The starting design was a nanobody that sat against a lysine-rich face of the bacterial ribonuclease P protein component, touching it with all three CDR loops. All structures and binding outcomes described here were computed, and none was measured in an assay.

Starting nanobody: EVQLVESGGGVVQPGGSLRLSCAASGFTISGYELYWYRQAAGIERELIASILGNVLIEYVDSVKGRFTISRDNSENTMYLQMNSLRAEDTGLYYCAAERYIRPFGDDDPDYWGQGTLVTVSS

Target: MLPQKYCLKRKKDFQRAIQRGRKIEKDFLVLKFFKNSLKTTRIGFVVSQKVSKKASSRNKIKRRLREIIKINLPDLKPGYDLIFFTKKGIIEKNFWEIKEVVGQILKEAKIISR

Structure prediction before any mutation:
Amino acid sequence: MLPQKYCLKRKKDFQRAIQRGRKIEKDFLVLKFFKNSLKTTRIGFVVSQKVSKKASSRNKIKRRLREIIKINLPDLKPGYDLIFFTKKGIIEKNFWEIKEVVGQILKEAKIISR
Amino acid sequence: EVQLVESGGGVVQPGGSLRLSCAASGFTISGYELYWYRQAAGIERELIASILGNVLIEYVDSVKGRFTISRDNSENTMYLQMNSLRAEDTGLYYCAAERYIRPFGDDDPDYWGQGTLVTVSS
Repeated sequence: MLPQKYCLKRKKDFQRAIQRGRKIEKDFLVLKFFKNSLKTTRIGFVVSQKVSKKASSRNKIKRRLREIIKINLPDLKPGYDLIFFTKKGIIEKNFWEIKEVVGQILKEAKIISR
Repeated sequence: EVQLVESGGGVVQPGGSLRLSCAASGFTISGYELYWYRQAAGIERELIASILGNVLIEYVDSVKGRFTISRDNSENTMYLQMNSLRAEDTGLYYCAAERYIRPFGDDDPDYWGQGTLVTVSS
């Protein structure tokens, strides 16, 4: 589970990052990220019905993404709002494949300290 | 009250073009992922295009390169430009909207239009 201080919650913060954030797209994931004025990085996840009509399936994907971000938390630079969006193809990916693409996106965005 | 109202359907010859509109009321489309579905007689409704803000546009392979989804937030309206129409594009075209911001895990209901008929006949 991702600690609450790292969770992006407010509709206006999602909208700001979507409208003004930079975009990186790799394979089955899109990242929108925006430099916030806070001392912490906040993360949100969007898994739409096009990926699966079953809420249980979408929640499994969200849980996997949260687990992968939790692994990367110590290395994330502070002060960003991150939103991950999924393409339909993510339904067919295993944990390792998702972790690999998340790592590539974070590195390209230069929001990993190492 | 929330409504999605499709318009722009009609009869067109193969190779022709149509532009569908989906006008939203009761909510602002900026917070939603928007969809076009189509349904031919006797077949399940098929997702054919989606648009999520300035983030992601996706198409089913059968329409890719021929159809273009777009949105105009100032008009609160989504569009589908359909070019190079084929007989197999005949059907009812529906728009739908899904909220993409779900801070507490709650699912908002899908909103659906009633559909507009597109007939491609030779």

Residues are numbered sequentially along each chain, not by an antibody scheme. The binder's Glu33 and Glu58 formed salt bridges with target Lys50. In CDR2, Leu52 and Val55 lay against the target's sheet around Phe85, while CDR3 rested Tyr100 and Ile101 on the helical target residues Lys11, Phe14 and Ile18. Each variant was compared with the incumbent, the best design up to that point.

## Position 107

The first variant had glycine in place of Asp107, a CDR3 residue with no lasting hold on the target. Predicted binding was essentially unchanged, and the starting design stayed. The glycine only grazed target Gln49, Lys53 and Arg58.

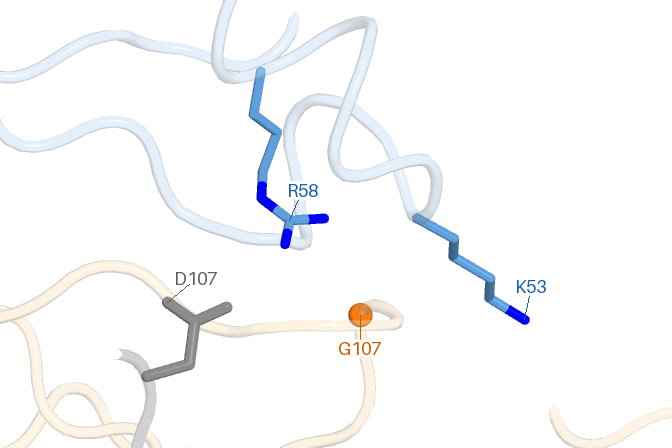
Glycine in place of Asp107 near target Lys53 and Arg58, with old side chains gray, new ones orange and target residues blue. Throughout, dashed lines are the polar contacts of just the one model drawn; the text goes by what most predictions agree on, which may be fewer bonds.

## Positions 105 and 107

Proline in place of Gly105 accompanied glycine in place of Asp107; neither old residue touched the target consistently. The model found this variant about as likely to bind, and it was set aside. Pro105 brushed target Arg58 and Lys62. Target Gln49 gained a hydrogen bond to the Gly107 backbone but lost one to binder Asp110, perhaps an even exchange.

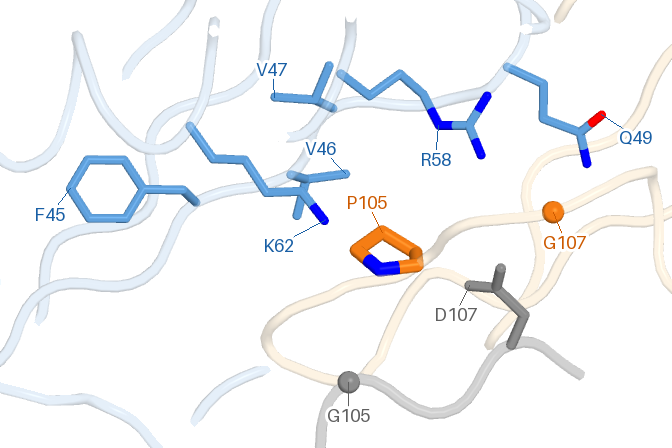
Proline in place of Gly105 and glycine in place of Asp107, with target Gln49, Arg58 and Lys62.

## Positions 99 and 107

Aspartate in place of Arg99 was paired with glycine in place of Asp107, again replacing residues without stable contacts. Predicted affinity was higher, and both swaps entered the incumbent. The pose shifted, and target Lys11 formed a salt bridge with Asp99 and a hydrogen bond with the binder's Gly31 backbone. Since Gly107 alone had been neutral, the charge reversal probably supplied the gain.

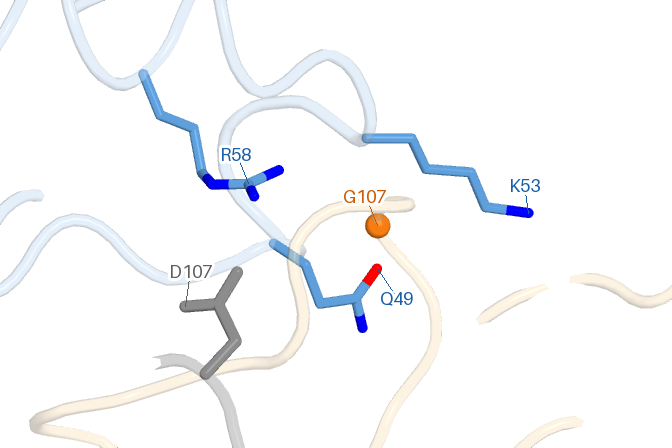
Glycine in place of Asp107, with target Gln49, Lys53 and Arg58.

## Position 98

Arginine went in place of Glu98, which lay against target Gln49. Predicted binding weakened, and glutamate stayed. The arginine sat near target Arg58, suggesting repulsion between like charges.

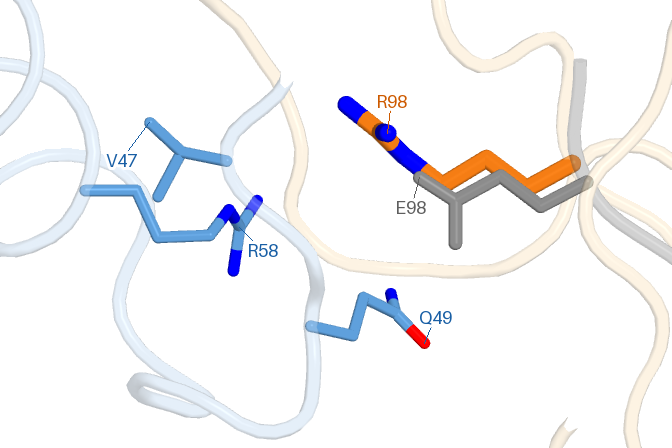
Arginine in place of Glu98, with target Val47, Gln49 and Arg58.

## Positions 54 and 107

This variant carried valine in place of Asn54 and threonine in place of Gly107. The asparagine had hydrogen-bonded to target Ile18, Lys23 and Lys32, whereas the glycine made only glancing contacts. By the model, it was less likely to bind. Val54 lost those bonds, a plausible cost, while the Thr107 backbone bonded to target Gln49; the two effects could not be separated.

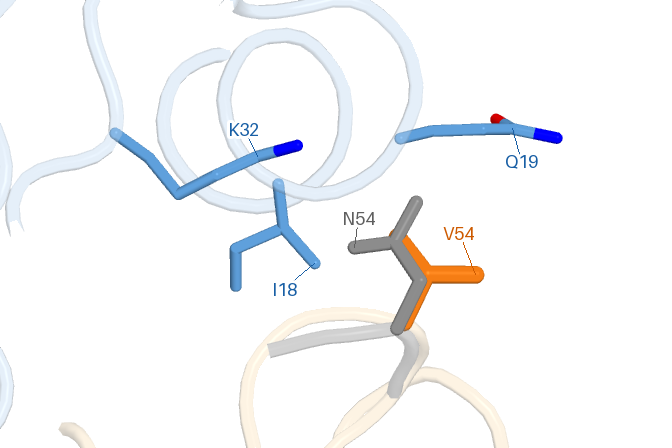
Valine in place of Asn54, with target Ile18, Gln19 and Lys32.

## Position 105

Proline in place of Gly105 was tried alone, the glycine now skimming target Ala55 and Arg58. Predicted binding was stronger, and the swap was kept. Pro105 hardly touched Ala55, but binder Glu98 gained hydrogen bonds to target Gln49. Proline may have stiffened the loop in a way that helped only once Asp99 was present.

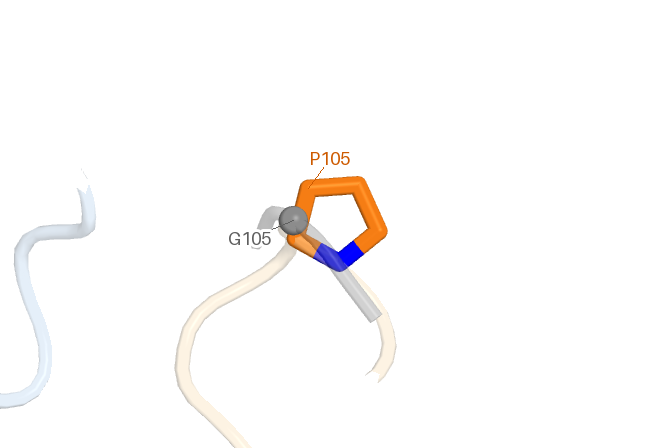
Proline in place of Gly105, with no target residue near enough to draw.

## Position 104

Next came arginine in place of Phe104, which had scarcely reached target Arg58. Predicted affinity rose, making this the incumbent. Arg104 hydrogen-bonded to Arg58 through its own backbone, so the benefit may have come from loop placement more than charge.

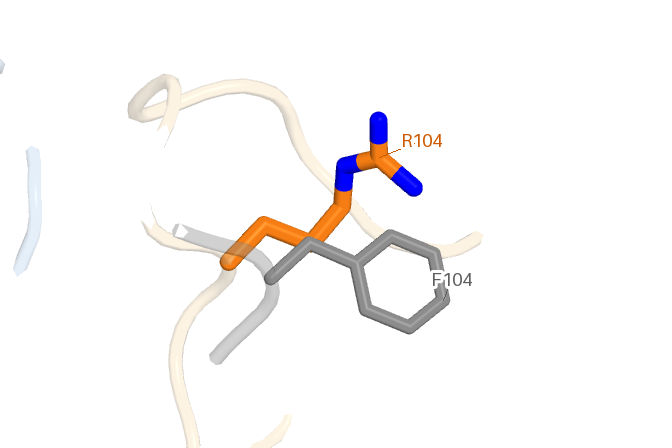
Arginine in place of Phe104, with no target residue near enough to draw.

## Position 33

Aspartate in place of Glu33 shortened the side chain that hydrogen-bonded to target Ser48 and paired with Lys50. The variant was far less likely to bind, by the model, which could not settle on a pose. The carboxylate probably needed glutamate's extra methylene to reach its partners.

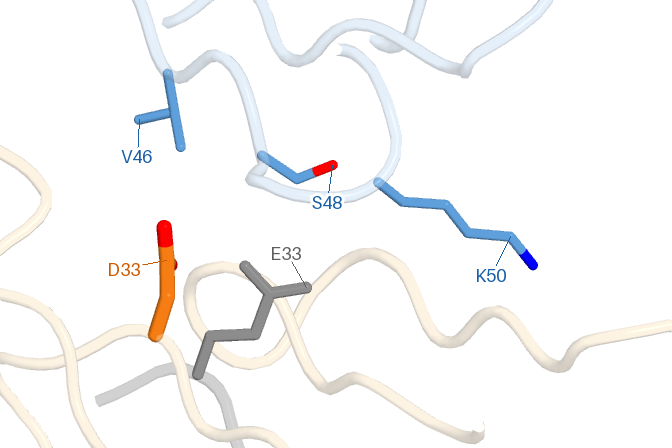
Aspartate in place of Glu33, with target Val46, Ser48 and Lys50.

## Positions 32 and 107

Histidine in place of Tyr32 came with aspartate in place of Gly107. The tyrosine had grazed target Lys11, and the glycine target Gln49, Lys53 and Arg58. Predicted binding was much weaker. His32 remained peripheral, while Asp107 bonded to target Gln49 and Ala55, and binder Tyr35 and Tyr37 lost hold of Gln49. Aspartate, harmless originally, may have suited the altered loop poorly, though neither swap was isolated.

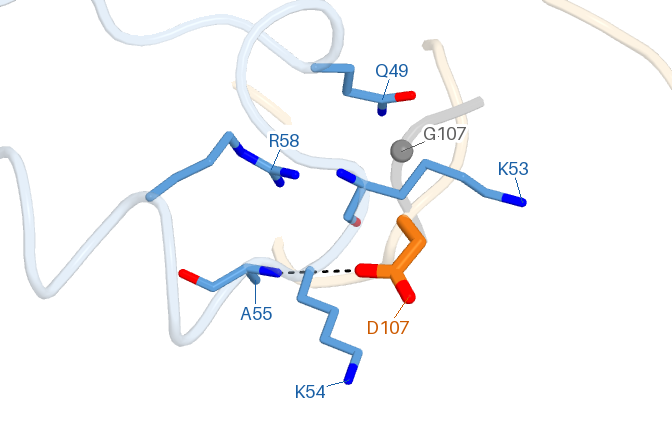
Aspartate in place of Gly107, with target Gln49, Lys53, Ala55 and Arg58.

## Position 98 again

Asparagine was put in place of Glu98, which still rested on target Gln49. Predicted affinity held level, and the incumbent stood. Asn98 made no persistent contact, suggesting that arginine's earlier cost came from adding positive charge more than from removing glutamate.

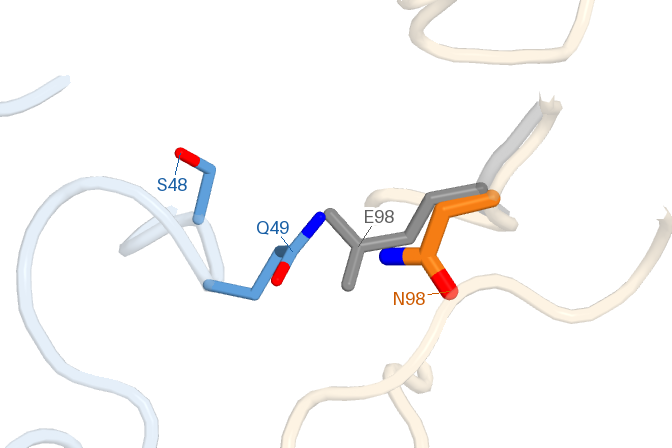
Asparagine in place of Glu98, with target Ser48 and Gln49.

## Positions 54 and 107 again

Glycine in place of Asn54, the partner of target Ile18, Lys23 and Lys32, was combined with aspartate in place of the lightly engaged Gly107. Predicted affinity fell sharply. The pose shifted, Gly54 kept none of the hydrogen bonds, and Asp107 met target Gln49 and Lys53. Either swap could have been responsible.

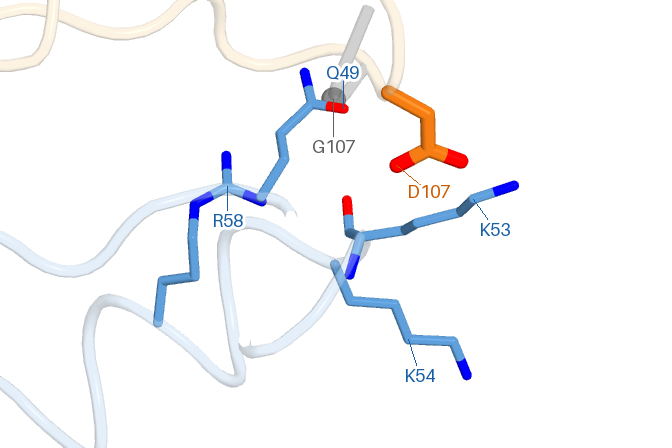
Aspartate in place of Gly107, with target Gln49, Lys53, Lys54 and Arg58.

## Position 52

Tryptophan in place of Leu52 enlarged a side chain nestled against target Phe85. The model made binding far less likely. The indole reached target Val46 and Ser48 as well as Phe85, but binder Leu56 left target Val30, as though the bulk had disturbed the seating of CDR2.

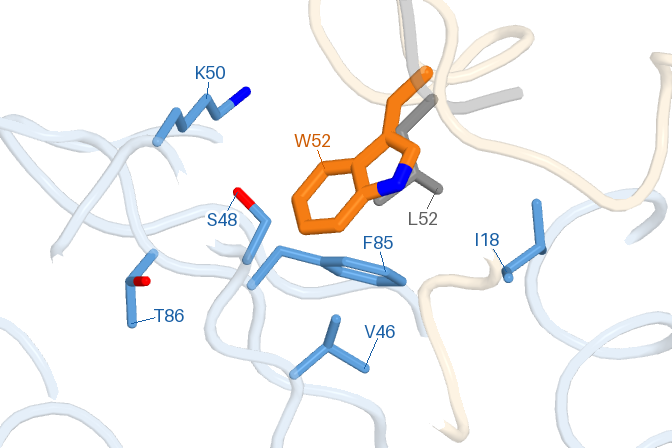
Tryptophan in place of Leu52, with target Val46, Ser48 and Phe85.

## Position 107 again

Serine went in place of Gly107, which lightly touched target Gln49, Lys53 and Arg58. Weaker predicted binding followed, although the serine backbone bonded to Gln49 and other hydrogen bonds appeared. The contacts did not explain this; the loop may by now have favored glycine's conformational freedom.

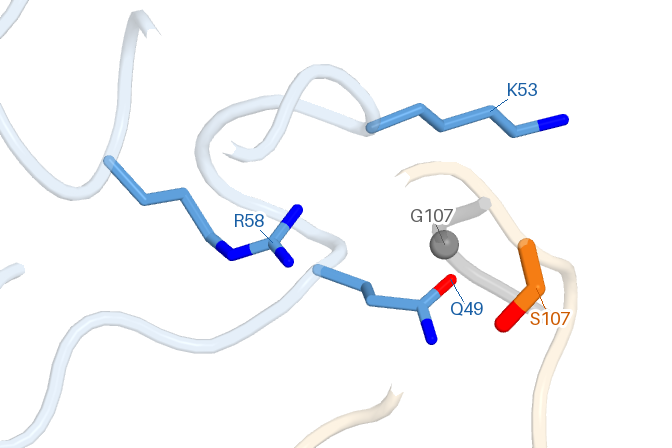
Serine in place of Gly107, with target Gln49, Lys53 and Arg58.

## Position 99

Tryptophan was tried in place of Asp99, the salt-bridge partner of target Lys11. Predicted affinity was much lower. The ring lay against Lys11, but the salt bridge and binder Gly31's hydrogen bond were gone, and packing apparently could not replace them.

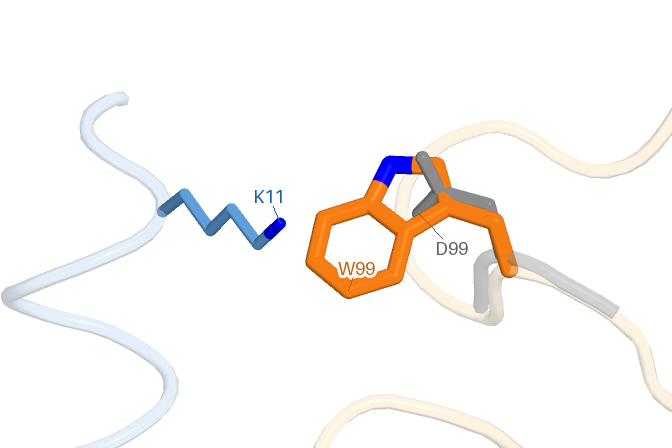
Tryptophan in place of Asp99, with target Lys11.

## Positions 35 and 50

Serine in place of Tyr35 was joined by tryptophan in place of Ser50. The tyrosine had leaned on target Gln49, and the old serine had just reached target Lys50. Predicted binding was comparable, so neither swap was kept. Ser35 only brushed Lys50, while Trp50 pressed against it, and the lysine traded its salt bridge with binder Glu58 for one with Glu98. Gains and losses seemingly cancelled.

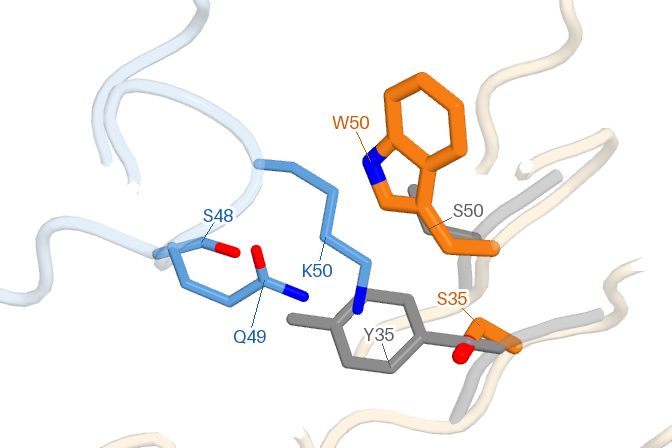
Serine in place of Tyr35 and tryptophan in place of Ser50, with target Ser48, Gln49 and Lys50.

## Position 32

Phenylalanine in place of Tyr32 removed a hydroxyl from a ring in marginal contact with target Lys11. The variant was about as likely to bind, by the model, and tyrosine stayed. Phe32 was equally peripheral, suggesting that the hydroxyl mattered little.

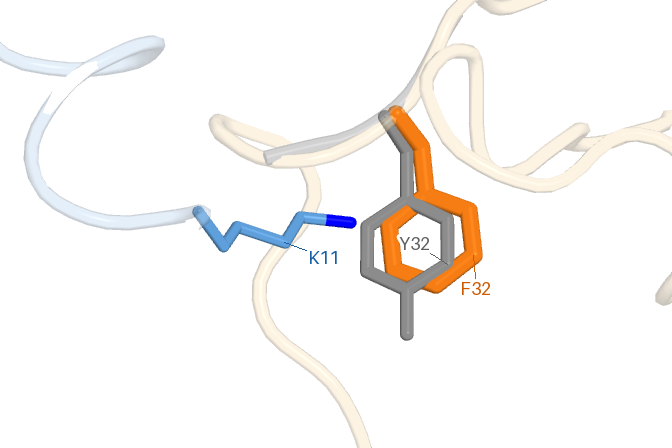
Phenylalanine in place of Tyr32, with target Lys11.

## Position 50

Glutamate went in place of Ser50, at the fringe of target Lys50. Predicted binding weakened greatly. The new glutamate hydrogen-bonded to target Ser48, but binder Glu33 lost its salt bridge to Lys50, and Val55 its backbone bond to target Lys23. The added acid probably competed with Glu33.

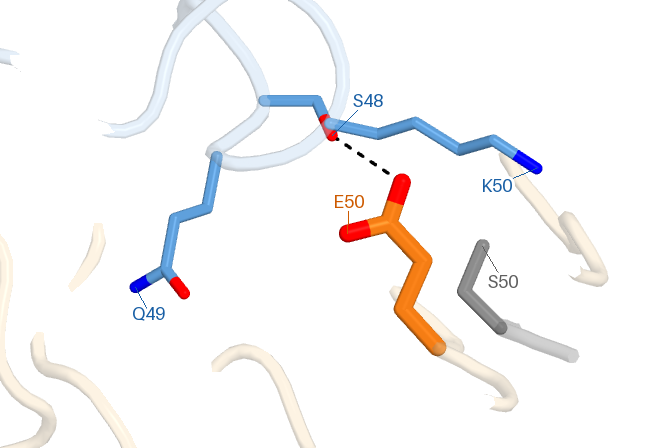
Glutamate in place of Ser50, with target Ser48, Gln49 and Lys50.

## Positions 32 and 58

Glutamate in place of Tyr32, on the edge of target Lys11, came with tyrosine in place of Glu58, a salt-bridge partner of target Lys50. Predicted affinity was lower. Glu32 paired with Lys11, which lost its bond to binder Gly31, and Tyr58 lay against Lys50 without a charge to offer. The new ion pair apparently did not repay these losses, though neither swap was tested alone.

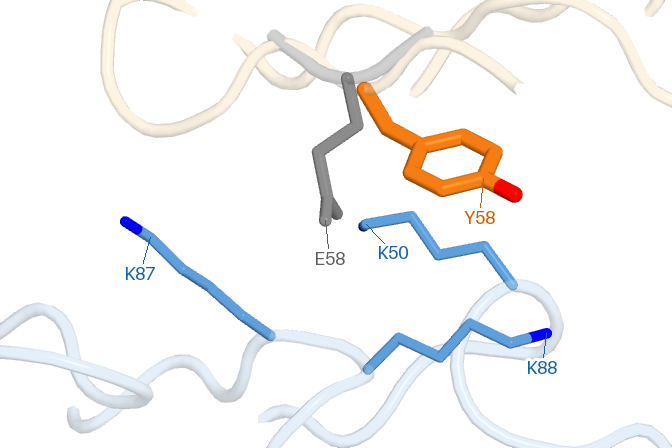
Tyrosine in place of Glu58, with target Lys50, Lys87 and Lys88.

## What the predictions favored

The best design was the incumbent established by arginine in place of Phe104, which also carried Asp99, Pro105 and Gly107. Its predicted binding was far stronger than the starting design's, and its interface was modelled with confidence.

Final nanobody: EVQLVESGGGVVQPGGSLRLSCAASGFTISGYELYWYRQAAGIERELIASILGNVLIEYVDSVKGRFTISRDNSENTMYLQMNSLRAEDTGLYYCAAEDYIRPRPDGDPDYWGQGTLVTVSS

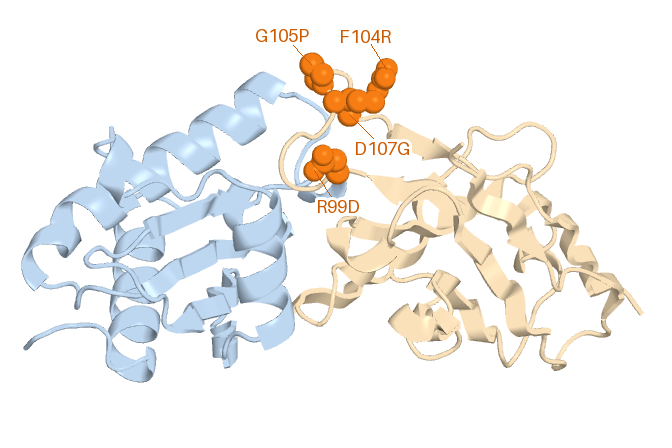
The final complex, with the target pale blue, the binder pale orange and side chains that differ from the start as orange spheres.

The predictions favored well-placed acids facing the target's lysines: a full-length Glu33, supported by Glu58, at Lys50, and Asp99 at Lys11. Against the target's sheet they favored a modestly sized hydrophobic residue at 52 and probably the hydrogen-bonding Asn54. Binder Val55, Leu56, Tyr100 and Ile101 supplied further packing but were never varied. In CDR3, the preferred combination was Arg104, Pro105 and Gly107, possibly for the loop shape it allowed.

The model tolerated phenylalanine at binder position 32 and asparagine at 98. It disfavored a shorter acid at 33, an extra acid at 50, arginine at 98, and tryptophan at 52 or 99. New contacts counted for little when they came at the expense of established ones.